# Reading a minibinder's interface with phosphoenolpyruvate–glycerone phosphotransferase

The starting design is a 63-residue helical minibinder that rests mainly its second and third helices against the target, phosphoenolpyruvate–glycerone phosphotransferase.

Target sequence: MVGLLIVSHSRKAAEGIFELAVQMAGKDHRIVAVGGMEDGSIGTDAIRICQGIKEANDGDGVVILADLGSGILSSQVAIDLLEEDIEVVIADAPILEGAVGAAVQAAIGGTLKEVAEAAEEAKQLSKLM

Starting design: SRQRAALRAVEALLRRLPNAHLRVFFRAVRRGDLVAQRRTVALAQKNGSPYAPDLARMLRRLE

The predicted pose of the binder on its target:
């Protein structure tokens, strides 16, 4: 199963998005939330993101969703620090809408490319219909 | 016409509530991926989604 890593500057935001993604994916999931710094302050931590990638990985790769541009940069650093041969894709998507779409696509057995694409399709969503 | 009616029903649901099970099901329909369609319906049923009966009905019409 493709792993999903939710990266936010806020621990509470990452955990809240995690709850919604798990609600959609069900009990059998490879979703990990990484939010804030080790001391609980606002920020992103490349070491914690690197640990999150390993935790989410089940041999089929990991898709990362981040909340802000510096979350993207920290995720890129975490990928560079990764010693294991794990395929990682950072999805360019709205973090919440992307995460729930990716979670469902992974839960139905989607490939890494399909899961990342499902996340990125969230850019096309309109909420005012 | 049965297929067209099912697509309109999915589109109408997507306009009101862009639920992730609906999004992924519609993605599978556009791709002609029957396995993904069936698995998405099964996941929605297992999760107790309020849209699971609608998705199951749409799947039967497309098969």
């Amino acid at each position: 199963m493709v792993g999903l890593l939710i990266v936010s500057h806020s621990r509470k935001a990452a955990e809240g998005i995690f709850e919604l993604a798990v609600q959609m994916a069900g009990k059998d999931h490879r979703i990990v939330a990484v939010g804030g710094m080790e001391d609980g302050s606002i920020g992103t931590d490349a070491i914690r993101i690197c640990q999150g990638i390993k935790e989410a990985n089940d041999g089929d790769g990991v898709v990362i969703l981040a909340d802000l541009g510096s979350g993207i940069l920290s995720s890129q650093v975490a990928i560079d620090l990764l010693e294991e041969d794990i395929e990682v894709v950072i999805a360019d998507a709205p973090i919440l809408e992307g995460a729930v779409g990716a979670a469902v696509q992974a839960a139905i057995g989607g490939t890494l490319k399909e899961v990342a694409e499902a996340a990125e399709e969230a850019k096309q969503l309109s909420k005012l219909m | 016409s049965r297929q067209r009616a099912a697509l309109r029903a999915v589109e109408a649901l997507l306009r009101r509530l862009p639920n992730a099970h609906l999004r992924v099901f519609f993605r599978a329909v556009r791709r002609g991926d029957l396995v993904a369609q069936r698995r998405t319906v099964a996941l929605a049923q297992k999760n107790g989604s309020p849209y699971a009966p609608d998705l199951a009905r749409m799947l039967r019409r497309l098969e």

Binder helix 2 runs from a nonpolar patch around target Met24 and Val104 to an acidic stretch made of Glu114, Glu117 and Glu121. Helix 3 lies across target Ile108 and reaches the loop carrying Asp28.

Nothing here is measured: the structures are computed, and every effect comes from comparing predicted interfaces. Each design is judged against the parent sequence, meaning the best one so far.

## Helix 2 and its neighbours

Q: Is Asn19Phe/His21Trp bad news for binding?

A: Yes, predicted binding suffers badly. In the parent, loop residue Asn19 grazes target Met24, while His21 hydrogen-bonds to the Met24 backbone and nestles against Met24 and Val104. The variant has no reliable pose. The larger rings may crowd this patch, but the design cannot separate their effects.

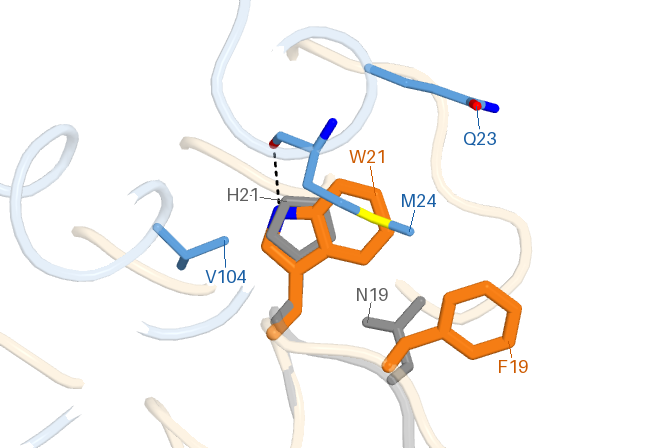
Asn19Phe/His21Trp near target Gln23, Met24 and Val104, with old side chains gray, new ones orange and target residues blue. Only one of the repeated predictions is pictured each time, with dashes for its possible hydrogen bonds; the text goes by what most predictions agree on, which may be fewer bonds.

Q: What is the expected affinity change for Val24Gln/Arg39Gln/Leu43Tyr?

A: A large decrease. Binder Val24 normally sits against target Val104 and Gln105, while Arg39 and Leu43 on helix 3 cover target Ile108. The variant cannot be placed with confidence. Bringing polar groups onto a greasy surface at positions 24 and 43 is one possible cause, and losing the arginine is another.

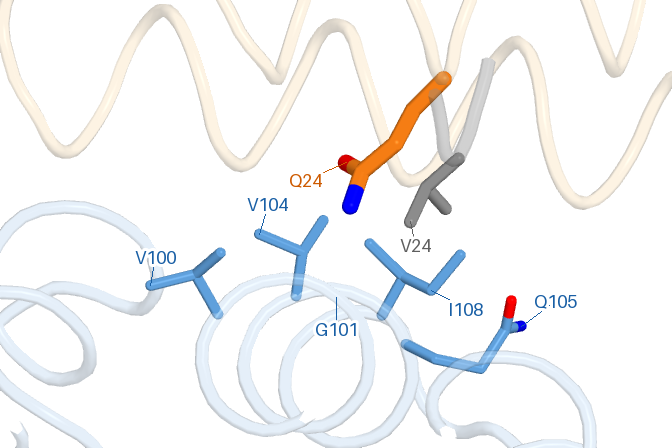
Val24Gln overlaid on the parent pose, with target Val100, Val104, Gln105 and Ile108.

Q: How does Arg31Lys look for binding?

A: Unremarkable, with predicted binding about the same. Both side chains form a salt bridge from helix 2 to target Glu114, suggesting that either positive group will serve. The parent sequence stays as it is.

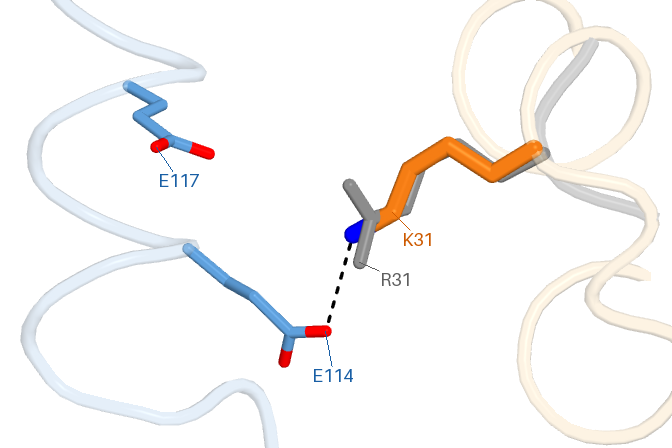
Arg31Lys beside target Glu114 and Glu117.

Q: After Phe26Arg/Arg31Lys/Asn47Met, does binding go down?

A: No, it is predicted to go up, and this becomes the parent sequence. On helix 2, Phe26 has no lasting target contact, whereas Arg26 brushes target Glu121, and Lys31 keeps the Glu114 salt bridge. On helix 3, Met47 trades the asparagine's hydrogen bonds to the backbone of target Gln23 and Met24 for packing against Gly26.

Binder Val24 and Leu43 also gain contacts with target Ile108 and Ala25 respectively, though binder Ala20 loses target Met24. Closer packing and extra positive charge could both contribute.

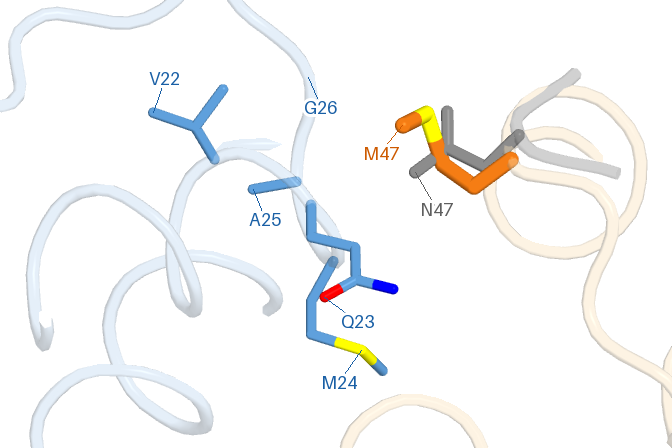
Asn47Met beside the target stretch from Val22 to Gly26.

## Helix 3 and the outlying positions

Q: Is Arg39Phe expected to enhance or reduce affinity?

A: It is expected to reduce it sharply. Binder Arg39 lies against target Ile108 and hydrogen-bonds to its backbone. Phenylalanine's side chain cannot make that bond, and its rigid ring may fit poorly, although there is no dependable pose to inspect.

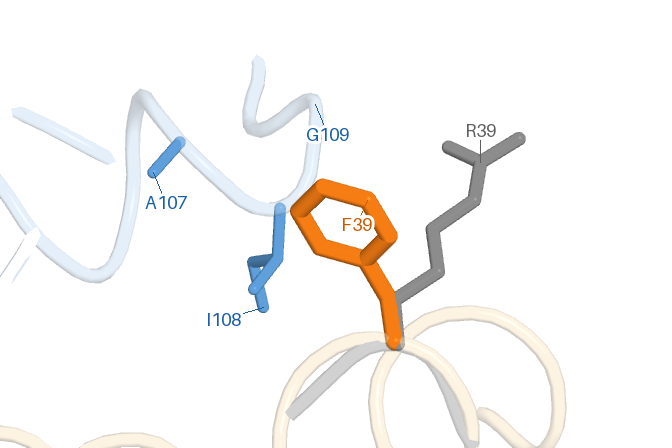
Arg39Phe overlaid on the parent pose, with target Ala107, Ile108 and Gly109.

Q: Does Arg61Gly spell trouble for binding?

A: No, predicted binding rises, and Gly61 joins the parent sequence. Neither residue at this helix 4 position keeps in touch with the target, so the contacts do not explain the gain.

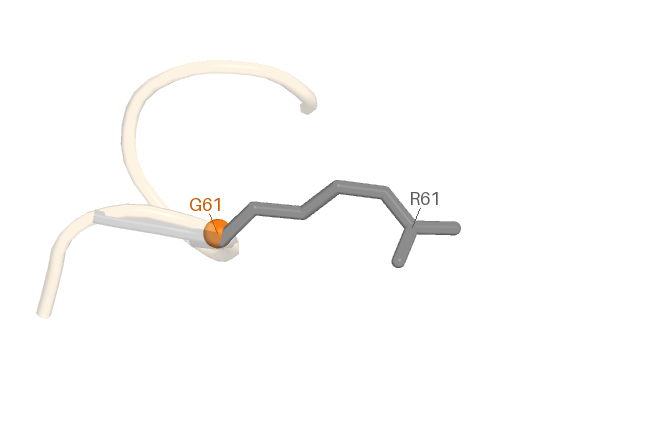
Arg61Gly, with no target residue near enough to draw.

Q: What affinity change should we expect from Leu43Ser?

A: A large drop. Binder Leu43 fits against target Ala25, Val104 and Ile108, while the small, polar serine only skims Met24 and Ile108. Binder His21 also loses its hydrogen bond to target Met24, and binder Lys46 its salt bridge to target Asp28. The leucine probably helps seat the surrounding interface.

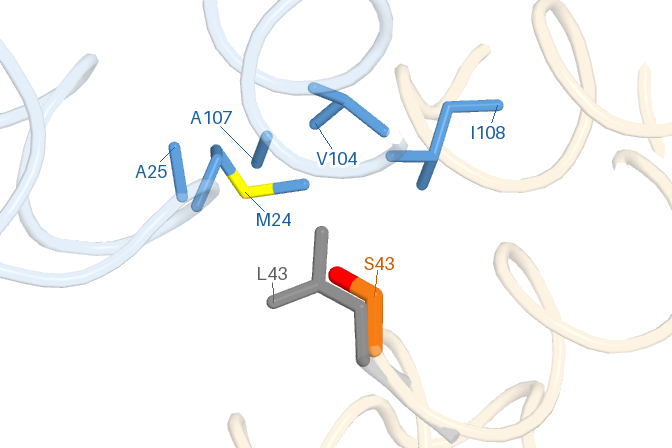
Leu43Ser among target Met24, Ala25, Val104, Ala107 and Ile108.

Q: What is the binding outlook for Leu17Asp?

A: Promising: predicted binding improves, and Asp17 is carried forward. The position lies in the loop after helix 1, where neither residue makes a persistent target contact. Aspartate may suit that loop better, but the interface offers no direct explanation.

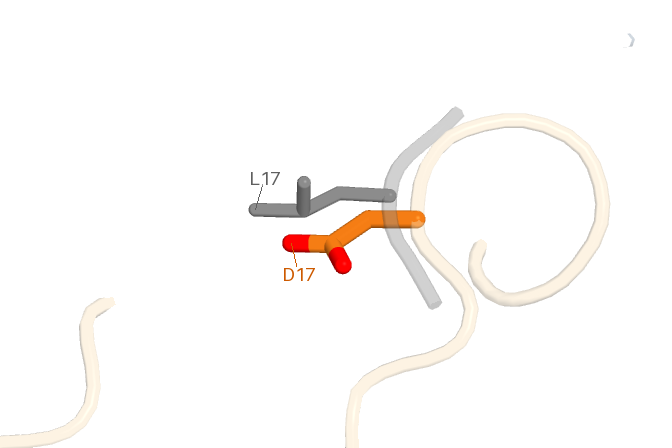
Leu17Asp, with no target residue within drawing range.

## The acidic stretch and the nonpolar patch

Q: Does binding fall with Arg27Gly/Lys31Tyr?

A: Yes, modelled binding falls steeply, and no trustworthy pose emerges. In the parent, Arg27 forms salt bridges with target Glu117 and Glu121, hydrogen-bonds to Gln105 and rests on Ala118. Binder Lys31 pairs with target Glu114. Removing both charges likely spoils the match to this acidic surface, and glycine may also loosen helix 2.

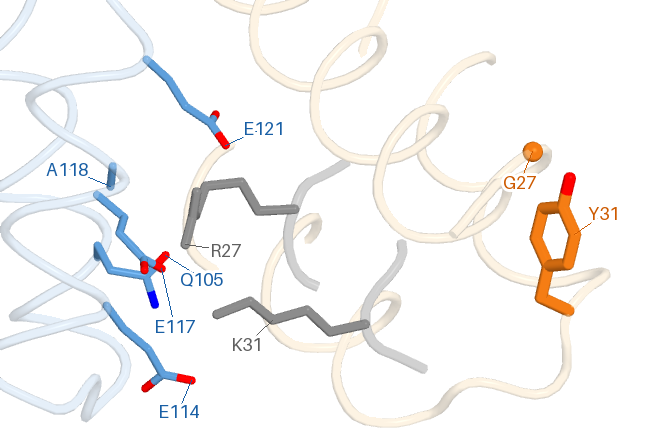
Arg27Gly/Lys31Tyr overlaid on the parent pose, with target Gln105, Glu114, Glu117, Ala118 and Glu121.

Q: Should Asn19Phe on its own raise or lower affinity?

A: It is expected to lower it. Phenylalanine packs against target Met24, which asparagine hardly reaches, so the added contact does not account for the loss. The binder's loop may simply prefer asparagine. The drop is milder than with Asn19Phe/His21Trp, hinting that Trp21 carries its own cost, although the parents differ.

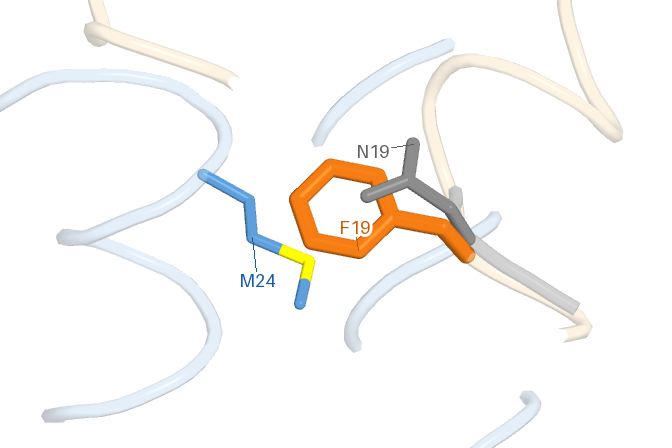
Asn19Phe next to target Met24.

Q: Is Ala36Met bad news for the interface?

A: Yes, predicted binding suffers greatly. Ala36, on binder helix 3, only just reaches target Ile108. The methionine variant gives no convincing pose, perhaps because there is too little room for a long side chain.

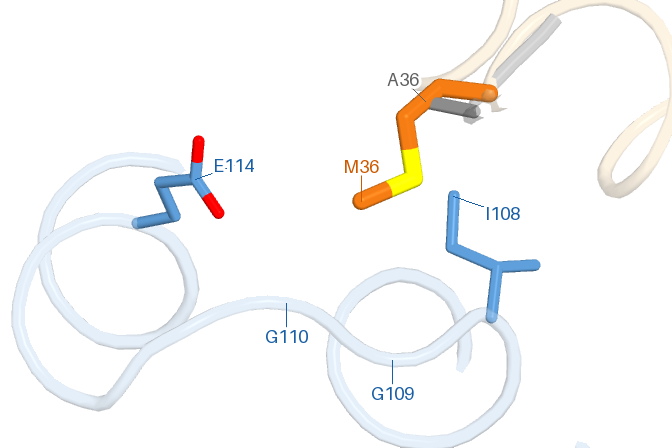
Ala36Met near target Ile108, Gly109, Gly110 and Glu114.

Q: How is affinity expected to change with Arg16Glu/Pro18Ile/Leu43Phe?

A: A large decrease is predicted. On helix 1, Glu16 gives up the arginine's faint contact with target Met129. In the following loop, Ile18 keeps the proline's contact with target Leu125 and adds Lys127. Binder Phe43 adds target Ala107 to the leucine's partners, but binder Arg39 loses its hydrogen bond to target Ile108. The ring may nudge helix 3 out of place, though any of the substitutions could be responsible.

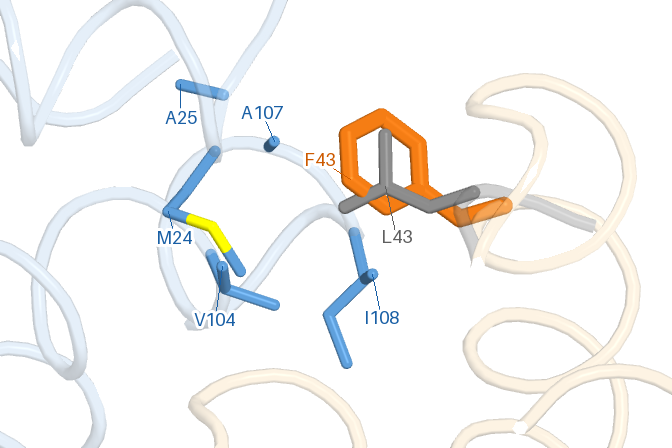
Leu43Phe among target Met24, Ala25, Val104, Ala107 and Ile108.

Q: How does binding look with Arg39Met?

A: Poor: predicted binding deteriorates. Methionine still leans on target Ile108 but cannot donate a hydrogen bond to its backbone, and binder Ala20 loses touch with target Val104. Together with Arg39Phe, this suggests that a nonpolar side chain cannot replace arginine's polar tip.

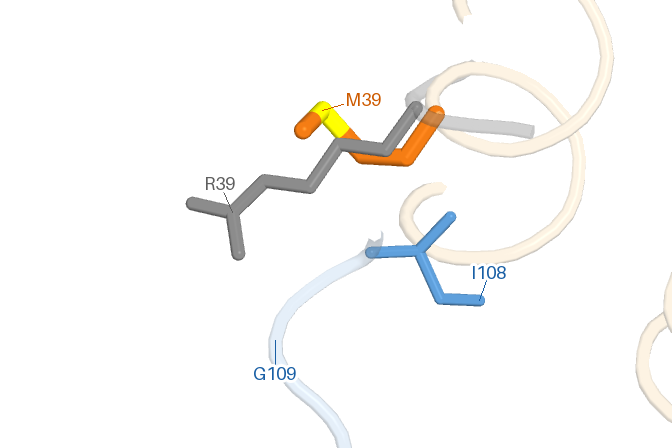
Arg39Met beside target Ile108 and Gly109.

## The start of helix 2 and the far end of helix 3

Q: After Ala20Pro/Arg23Gln, does binding weaken?

A: No, it is predicted to strengthen greatly, and both substitutions enter the parent sequence. Pro20 keeps the alanine's contacts with target Val100 and Val104 and adds Met24. It sits at the start of helix 2, where proline is usually well tolerated. Binder Gln23 still touches target Leu125, but swaps the arginine's hydrogen bond to the Glu97 backbone for bonds to Glu121 and the Ala118 backbone.

Binder Arg27 also gains a hydrogen bond to the backbone of target Glu114, and binder Arg30 a salt bridge with target Glu121. The whole helix seems better seated, and the credit belongs to the pair.

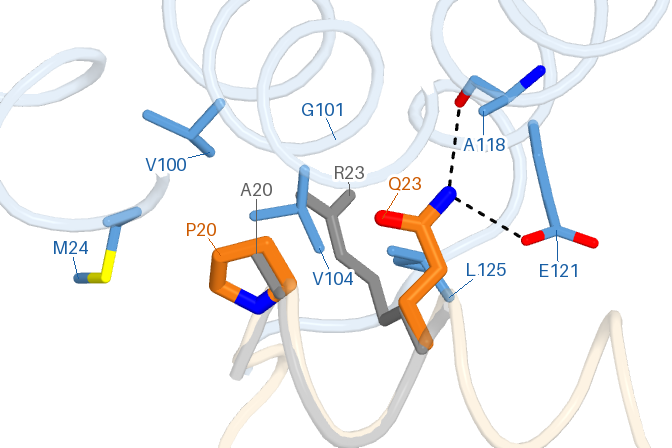
Ala20Pro/Arg23Gln with target Met24, Val100, Val104, Ala118, Glu121 and Leu125.

Q: Is Met47Asn expected to be affinity-enhancing or affinity-reducing?

A: It is expected to be reducing. Restoring asparagine recovers a hydrogen bond to the backbone of target Met24, but the packing against Gly26 goes, and binder Leu43 loses target Ile108. This isolates position 47, where methionine's packing appears to be worth more than the polar bond.

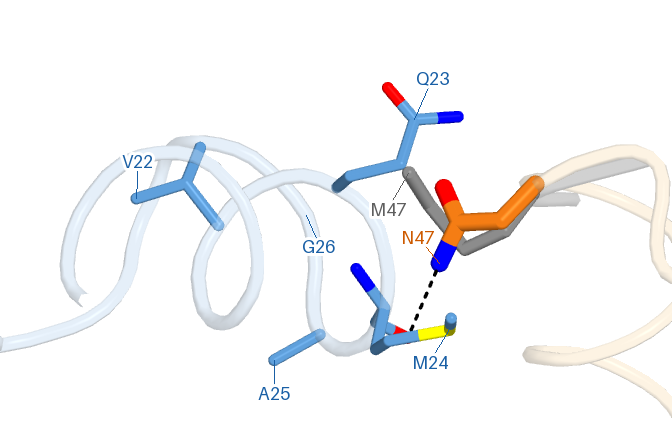
Met47Asn beside the target stretch from Val22 to Gly26.

Q: Does Leu43Trp/Lys46Arg/Met47Ser hurt binding?

A: Yes, computed binding suffers heavily, and the binder's placement becomes uncertain. In the parent, Leu43 covers target Ala25, Val104 and Ile108, Lys46 pairs with target Asp28, and Met47 rests on target Gly26. Arginine preserves the charge, so oversized tryptophan and undersized serine are the likelier causes, though neither is tested alone.

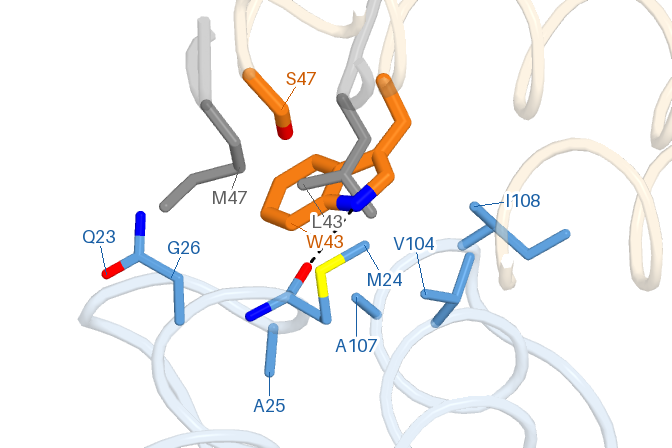
Leu43Trp/Met47Ser with target Met24, Ala25, Gly26, Val104 and Ile108.

## The whole interface

The best design carries Leu17Asp/Ala20Pro/Arg23Gln/Phe26Arg/Arg31Lys/Asn47Met/Arg61Gly. Its interface is confidently modelled, and it is predicted to bind far better than the starting design.

Final design: SRQRAALRAVEALLRRDPNPHLQVFRRAVRKGDLVAQRRTVALAQKMGSPYAPDLARMLRGLE

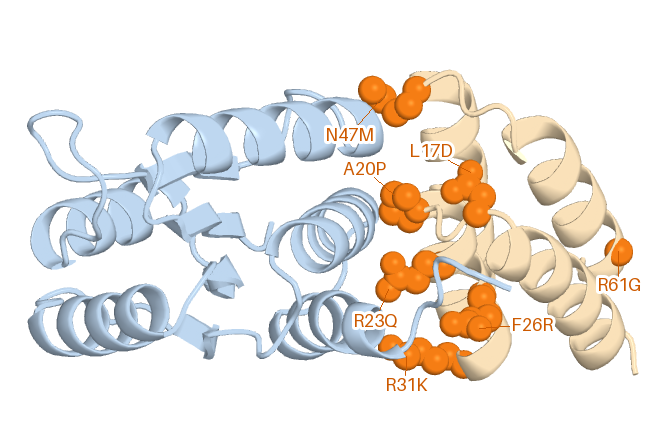
The final complex, with the target pale blue, the binder pale orange and side chains that differ from the start as orange spheres.

Over the target's nonpolar patch, the predictions favor moderately sized hydrophobic side chains: binder Val24 and Leu43, with Met47 against the neighbouring loop. Around these, they favor keeping His21 and Arg39, which combine packing with hydrogen bonds to the target backbone, and pairing Pro20 with Gln23 early in helix 2.

Facing the target's glutamates, the favored design has positive charges at binder positions 27, 30 and 31, with lysine or arginine serving about equally at 31. Binder Lys46 similarly meets target Asp28. Binder Asp17 and Gly61 are also preferred, for reasons the contacts leave open.

The predictions argue against serine at 43, nonpolar replacements at 39, and bulk at 19 or 36. Aromatic residues at 43, tryptophan at 21, glutamine at 24 and removing the charges at 27 and 31 also look risky, though that evidence comes only from combined substitutions.